# Recognition of nucleoside 2-deoxyribosyltransferase by a minibinder

The target was nucleoside 2-deoxyribosyltransferase: MTIIYVAGPMSGIKDFNRPLFNNVAIELSDQGHSVLNPATLPDGLSQGQYMQICLPMVAVAHELVMLPGWEQSEGAYIEFCLAKKSGKTIRELGGRILHQGEGNE

The starting binder had 84 residues: MSEELERLIDEGLRQGIITPEVARFLKKIVRRASNADQAFKLFAYYLTNDDLSAAELWQAAMFFASTVREKASELDAERRRRAQ

Co-folded model of the target and the binder:
């Protein structure tokens, strides 16, 4: 059982980067994972409101998949740092492991 | 804006919601921030340059999002109304 959170830049990108988030979520779901996709959230929330919703999603996830450009996204960077400190597996969109989680042998 | 945000941080510390280390971390941010957007940017910056434990980082993030960031947004809105 694997719950995956998809993290990456949204603000400042065409269509809030929703097509990329949604396509990645579909692919991960097709692989049999449960996917937490922040792109399903409505427009118009404050940055604090997005954080309040998304950080619990990161907390319950087993793994993060990081979309391109995440290093320059303050929100995705925060999520990466918290997930890494919490011992979660973190990988890039192409499958490269950025951080090997605890308890994954 | 920092005085009001620091009082919220001190109240969180008094209630045991955050540790002294987290309170110090958040105060560093609110003392430098001019508005809610800058507070968010400084929060992200200081995550890379502080040595908080995992539990403290989560505690800081949740308190920042639920309390500090939202209050900063309210104060920004009040300043806009007063300037009209």
């Amino acid at each position: 059982m694997t719950i995956i959170y998809v993290a990456g830049p949204m603000s400042g990108i065409k269509d809030f980067n929703r097509p990329l988030f949604n396509n990645v979520a579909i692919e991960l779901s097709d692989q049999g994972h449960s996917v937490l996709n922040p792109a399903t959230l409505p427009d118009g929330l404050s940055q604090g409101q997005y954080m309040q919703i998304c950080l619990p999603m990161v907390a319950v996830a087993h793994e993060l998949v990081m979309l391109p450009g995440w290093e320059q996204s303050e929100g995705a960077y925060i999520e990466f740092c918290l997930a890494k400190k919490s011992g979660k597996t973190i990988r890039e969109l192409g499958g490269r492991i950025l951080h090997q989680g605890e308890g994954n042998e | 804006m920092s005085e009001e945000l620091e009082r919220l941080i001190d109240e969180g510390l008094r209630q045991g919601i955050i540790t002294p280390e987290v309170a110090r971390f958040l105060k560093k941010i609110v003392r430098r921030a001019s508005n809610a957007d800058q507070a968010f940017k400084l929060f992200a910056y200081y995550l890379t340059n502080d040595d908080l434990s995992a539990a403290e980082l989560w505690q800081a993030a949740m308190f920042f999002a639920s309390t500090v960031r939202e209050k900063a947004s309210e104060l920004d809105a009040e300043r806009r109304r007063r300037a009209q």

All structures and binding effects described here came from computation, not from measurement.

## The binder's third and fourth helices

The first design carried p.Lys41Val/p.Ala44Asp in the third helix, where Lys41 had rested against target Glu74 and Ala44 against target Ile78. Predicted binding suffered, and the starting binder remained the incumbent. No reliable bound arrangement emerged. A carboxylate beside Ile78 and the loss of a positive charge near Glu74 were both plausible causes.

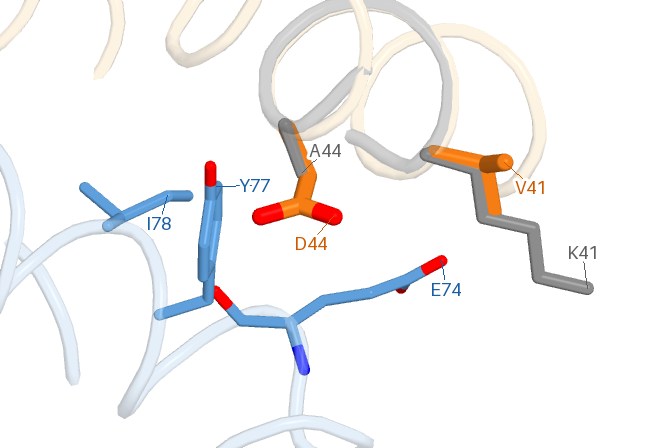
The p.Lys41Val/p.Ala44Asp variant is laid onto the earlier pose, with old side chains gray, new ones orange, and target Glu74, Tyr77 and Ile78 blue. These views use one predicted model apiece and draw its polar contacts as dashes; only those that persist from model to model count as bonds in the text.

The swap p.Ser73Arg lengthened a fourth-helix residue that had no lasting contact with the target. Modelled affinity held about steady, and the swap was not kept. Arginine likewise found no regular partner.

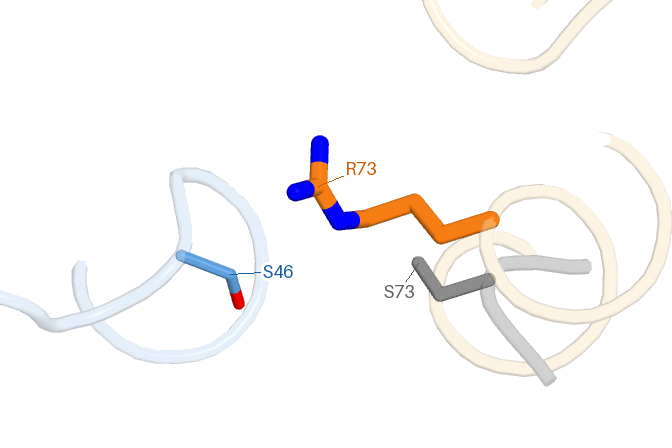
The p.Ser73Arg swap is shown with target Ser46.

In the same helix, p.Ala61Ile enlarged an alanine that lay against target Leu82. This was expected to lower affinity and was set aside. The binder could not be placed with confidence, suggesting too little room for a branched side chain, even a hydrophobic one.

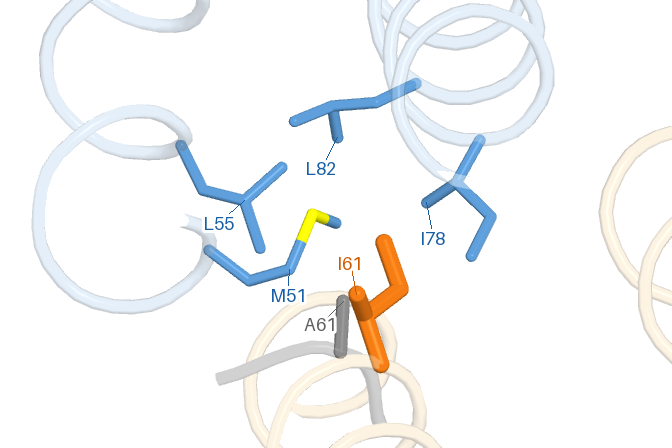
The p.Ala61Ile swap appears with target Met51, Leu55, Ile78 and Leu82.

One turn earlier, p.Leu57Phe replaced a leucine that leaned on target Lys85. The computed association seemed to hold, leaving the incumbent in place. Phenylalanine met the same lysine, and the backbone of binder Leu52 gained a hydrogen bond to it, apparently without net benefit.

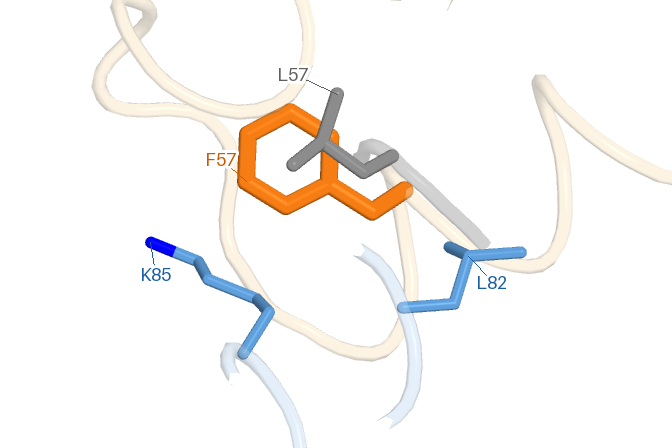
The p.Leu57Phe swap appears with target Leu82 and Lys85.

The design p.Trp58Val/p.Ser66Tyr altered two fourth-helix sites. Binder Trp58 had covered target Leu55, Val58, Ala59 and Leu82 while hydrogen-bonding to Ser86, and binder Ser66 had touched target Gln52. The variant was a weaker predicted binder and was dropped. It yielded no dependable complex. Valine probably left much of the hydrophobic patch bare, although the bulky tyrosine could also have interfered.

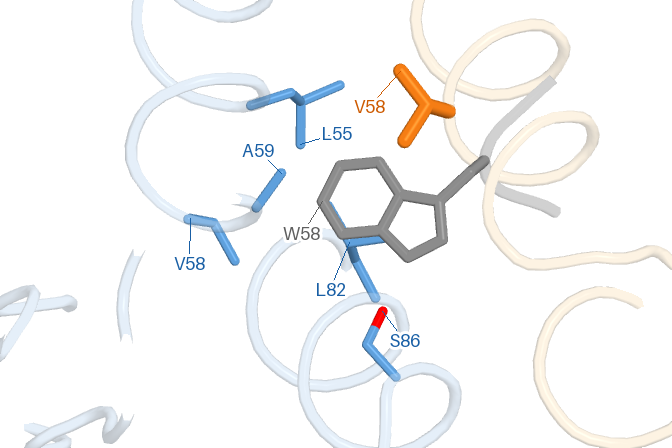
The p.Trp58Val swap is shown with target Leu55, Val58, Ala59, Leu82 and Ser86.

## Around target Tyr77 and Leu82

In p.Thr48Asp/p.Trp58Met, the same tryptophan changed along with third-helix Thr48, which had grazed target Tyr77. On this prediction, binding was little different, and the pair was not adopted. Asp48 formed a salt bridge with target Lys84. Met58 retained target Leu55, Ala59 and Leu82 but lost Val58 and the bond to Ser86, so a gain and a loss may have cancelled.

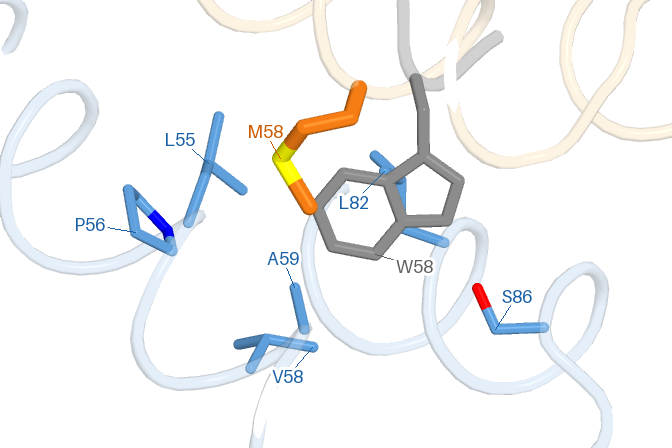
The p.Trp58Met swap appears with target Leu55, Pro56, Val58, Ala59, Leu82 and Ser86.

The next design made p.Thr48Asp alone, at that glancing contact with target Tyr77. Predicted binding improved, and this became the incumbent. Aspartate only brushed target Tyr77 and Cys81, without the salt bridge, so its contacts did not explain the gain. Longer-range attraction to the target's lysines was one possibility. The comparison also implied that methionine had been a poorer occupant of position 58 than tryptophan.

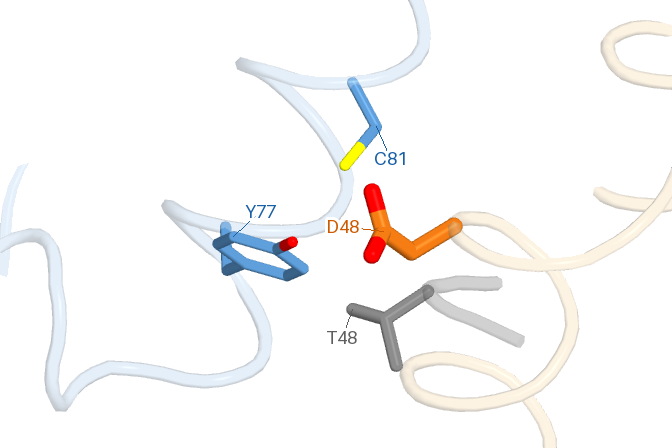
The p.Thr48Asp swap is shown with target Tyr77 and Cys81.

## The surface around target Gln47 and Met51

The pair p.Leu52Phe/p.Ala65Gly changed a loop leucine that skimmed target Lys85 and a fourth-helix alanine seated on target Met51. Computed affinity fell, and neither swap was kept. Phe52 made a backbone hydrogen bond to Lys85 and binder Ala61 settled against target Leu82, but Gly65 scarcely reached target Gly48 and Met51. Glycine may have cost both packing and helix stability, though its effect was not isolated.

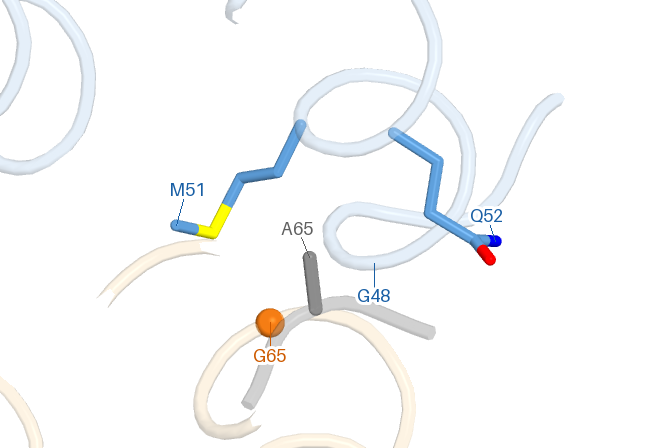
The p.Ala65Gly swap appears with target Gly48, Met51 and Gln52.

The swap p.Ala61Lys revisited an alanine that, in this incumbent, lightly touched target Met51, Leu55 and Leu82. It was expected to lower affinity sharply and was rejected. As with isoleucine, no trustworthy placement was found. Crowding could account for both results, with burial of a charge probably adding to the penalty here.

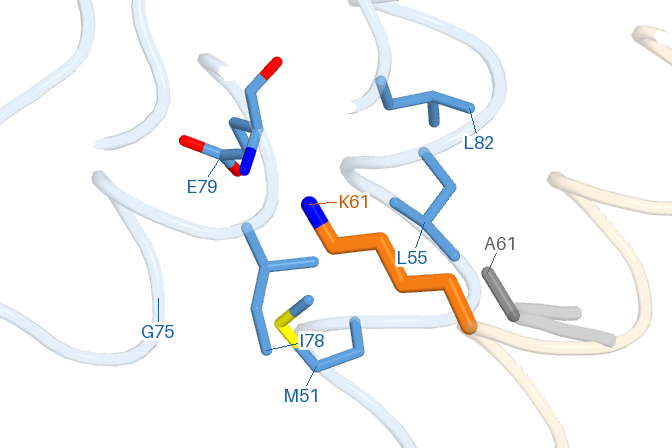
The p.Ala61Lys swap appears with target Met51, Leu55, Gly75, Ile78, Glu79 and Leu82.

Farther along the fourth helix, p.Arg69His replaced an arginine hydrogen-bonded to target Gln47. The modelled association seemed to improve greatly, and His69 joined Asp48 in the incumbent. Histidine lay against target Gln47 and Gly48. Binder Phe40 gained contacts with target Gln47 and Gly75, and binder Phe43 with target Met51, although binder Glu70 lost its hydrogen bond to target Ser46. A compact ring beside a glycine, which has no side chain to obstruct it, may have let the proteins sit closer.

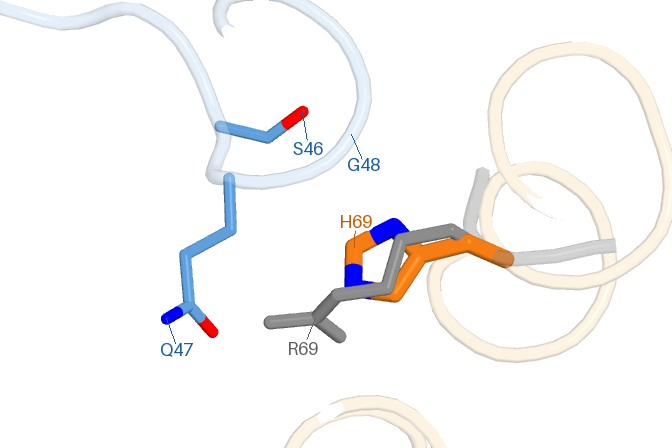
The p.Arg69His swap is shown with target Ser46, Gln47 and Gly48.

The swap p.Phe64Arg removed a fourth-helix ring that rested on target Met51. This variant was a far weaker predicted binder and was discarded. Arg64 hydrogen-bonded to target Gln47 and binder Glu70 regained target Ser46, but binder Phe40 and Phe43 both lost Met51, and Phe40 also lost target Gly75. The added polar bonds apparently could not repay the disruption of a hydrophobic cluster.

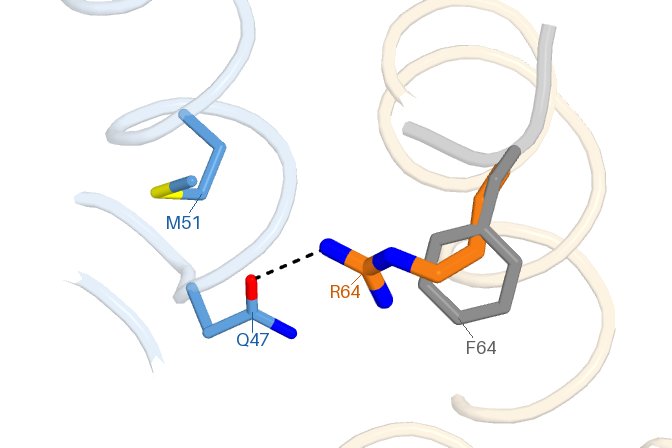
The p.Phe64Arg swap appears with target Gln47 and Met51.

## The rim and centre of the interface

The design p.Leu57Ala/p.Ser73Arg changed opposite ends of the fourth helix's binding face. Leu57 had contacted target Leu82 and Lys85, while Ser73 still lacked a steady partner. On this prediction, binding was stronger, and both swaps entered the incumbent. Ala57 kept Lys85, and Arg73 reached target Ser46, to which binder Glu70 bonded again. Binder Leu47 and Asp48 gained packing against target Leu82 and Cys81, respectively, while binder Phe64 lost target Met51. The smaller residue may have allowed the binder to reseat, but neither swap could take sole credit, since Arg73 had been tested alone only in the starting binder.

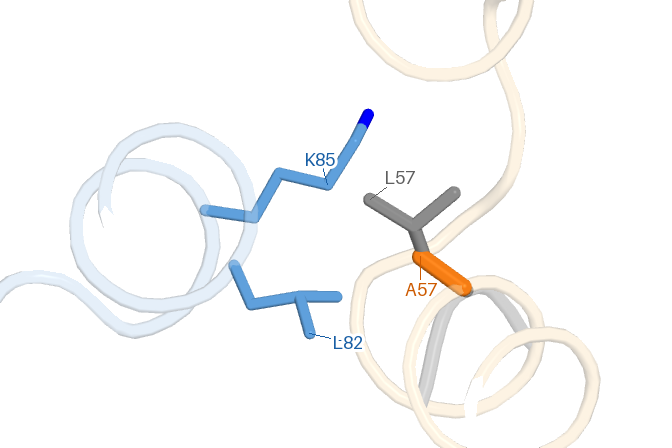
The p.Leu57Ala swap is shown with target Leu82 and Lys85.

More centrally, p.Ala65Glu replaced a methyl group nestled against target Gly48 and Met51. Predicted binding suffered heavily, and alanine stayed. Glutamate still touched Met51, but binder Phe40 lost target Gln47 and Met51. Target Glu74 lost its packing with binder Lys41 and lay near the like charge of binder Asp37. The larger, charged side chain probably displaced the third helix, outweighing new contacts from binder Ala44 to target Tyr77 and from binder Asp48 to target Lys84.

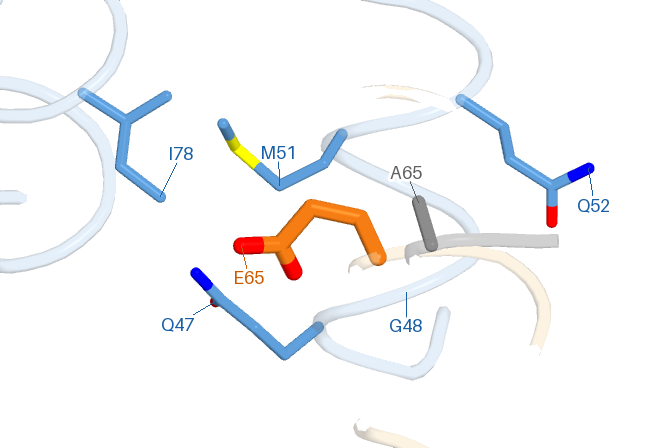
The p.Ala65Glu swap appears with target Gln47, Gly48, Met51, Gln52 and Ile78.

The swap p.Glu56Asp shortened a fourth-helix residue with no persistent target contact. Computed affinity stayed roughly level, and the incumbent stood. Aspartate preserved the charge and was equally unengaged, which likely explained the indifference.

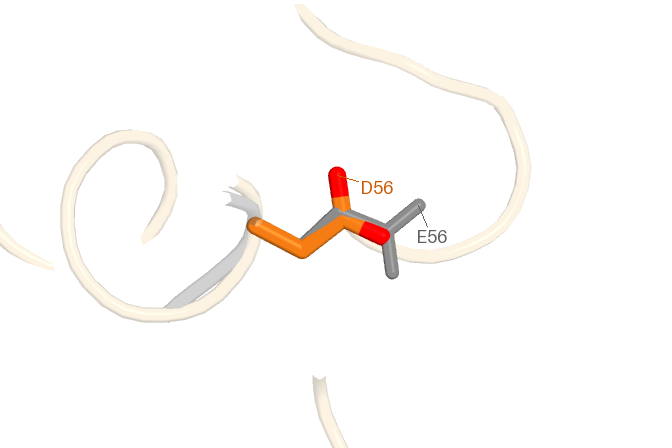
The p.Glu56Asp swap is shown with no target residue near enough to draw.

The pair p.Glu70Arg/p.Arg73Glu exchanged the charges of two residues that both met target Ser46, the first through a hydrogen bond. It was expected to leave affinity essentially intact and was not retained. Arg70 bonded to target Gln52, while Glu73 took over the bond to Ser46, with some repacking nearby. This polar edge appeared to accept either arrangement.

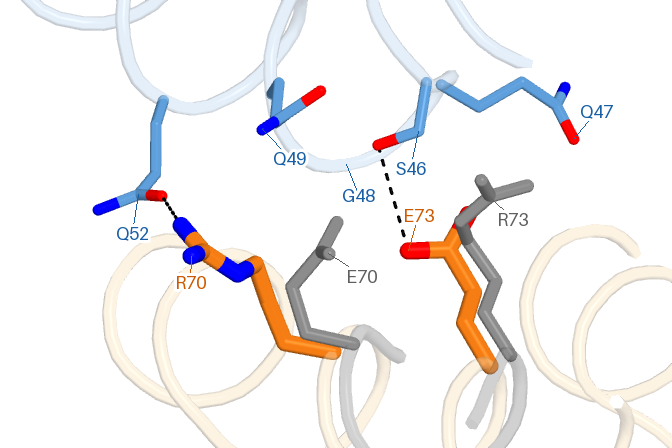
The p.Glu70Arg/p.Arg73Glu pair appears with target Ser46, Gln47, Gly48, Gln49 and Gln52.

The design p.Ala65Ser/p.Arg73Gln altered the alanine on target Gly48 and Met51 and the arginine on target Ser46. The modelled association seemed to deteriorate, so both swaps were dropped. Ser65 kept Met51 and made a backbone hydrogen bond to target Gln52, but lost Gly48. Gln73 merely grazed Ser46, and binder Glu70 lost its bond there. Either a hydroxyl in a snug site or a loosened edge could have been responsible.

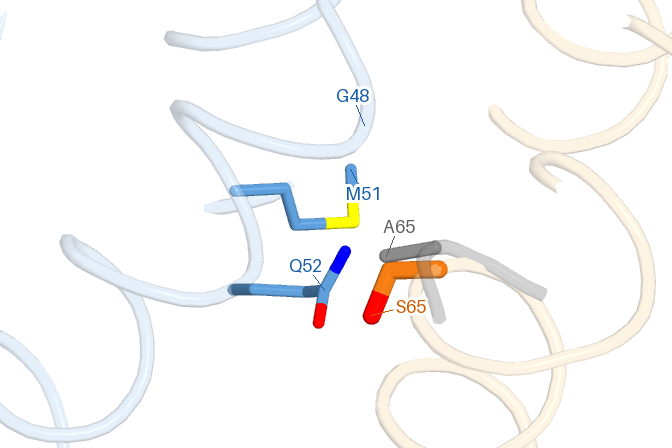
The p.Ala65Ser swap is shown with target Gly48, Met51 and Gln52.

The swap p.Asp48Met replaced an aspartate that by now hydrogen-bonded to target Tyr77 and lay against both Tyr77 and Cys81. The variant was predicted to bind about equally well, and aspartate was kept. Methionine contacted only Tyr77, where nonpolar packing may have offset the lost bond.

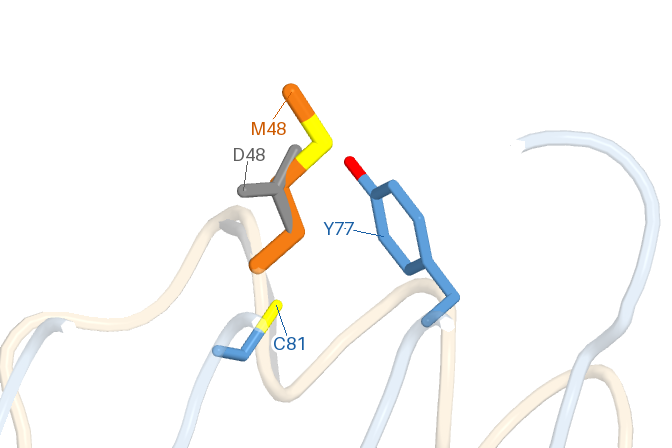
The p.Asp48Met swap appears with target Tyr77 and Cys81.

## The whole interface

The best design, p.Thr48Asp/p.Leu57Ala/p.Arg69His/p.Ser73Arg, had a confidently modelled interface and far better predicted binding than the start: MSEELERLIDEGLRQGIITPEVARFLKKIVRRASNADQAFKLFAYYLDNDDLSAAEAWQAAMFFASTVHEKARELDAERRRRAQ

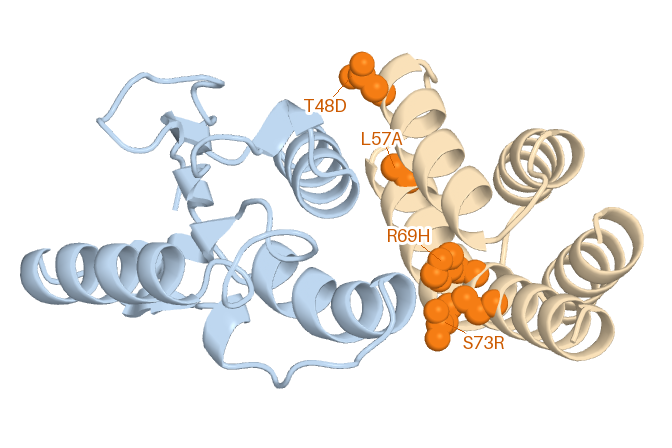
The final complex shows the target in pale blue and the binder in pale orange, with side chains changed from the start as orange spheres.

The predictions favored a hydrophobic centre, with binder Phe40, Phe43, Ala44 and Leu47 around target Ile78, and binder Trp58 spanning target Leu55, Val58, Ala59 and Leu82. They preferred alanine at binder positions 61 and 65, phenylalanine over arginine at 64, and especially histidine over arginine at 69, against target Gln47 and Gly48.

At the rim, the favored binder paired Lys41 with target Glu74, set Asp48 or Met48 against target Tyr77, and combined Ala57 with Arg73. Its positions 70 and 73 accepted opposite charges in either order. The predictions argued against bulk or charge at binder positions 61 and 65 and, less certainly because the swaps were paired, against an acid at 44 or a small residue at 58. Extra hydrogen bonds did not rescue designs that gave up central packing.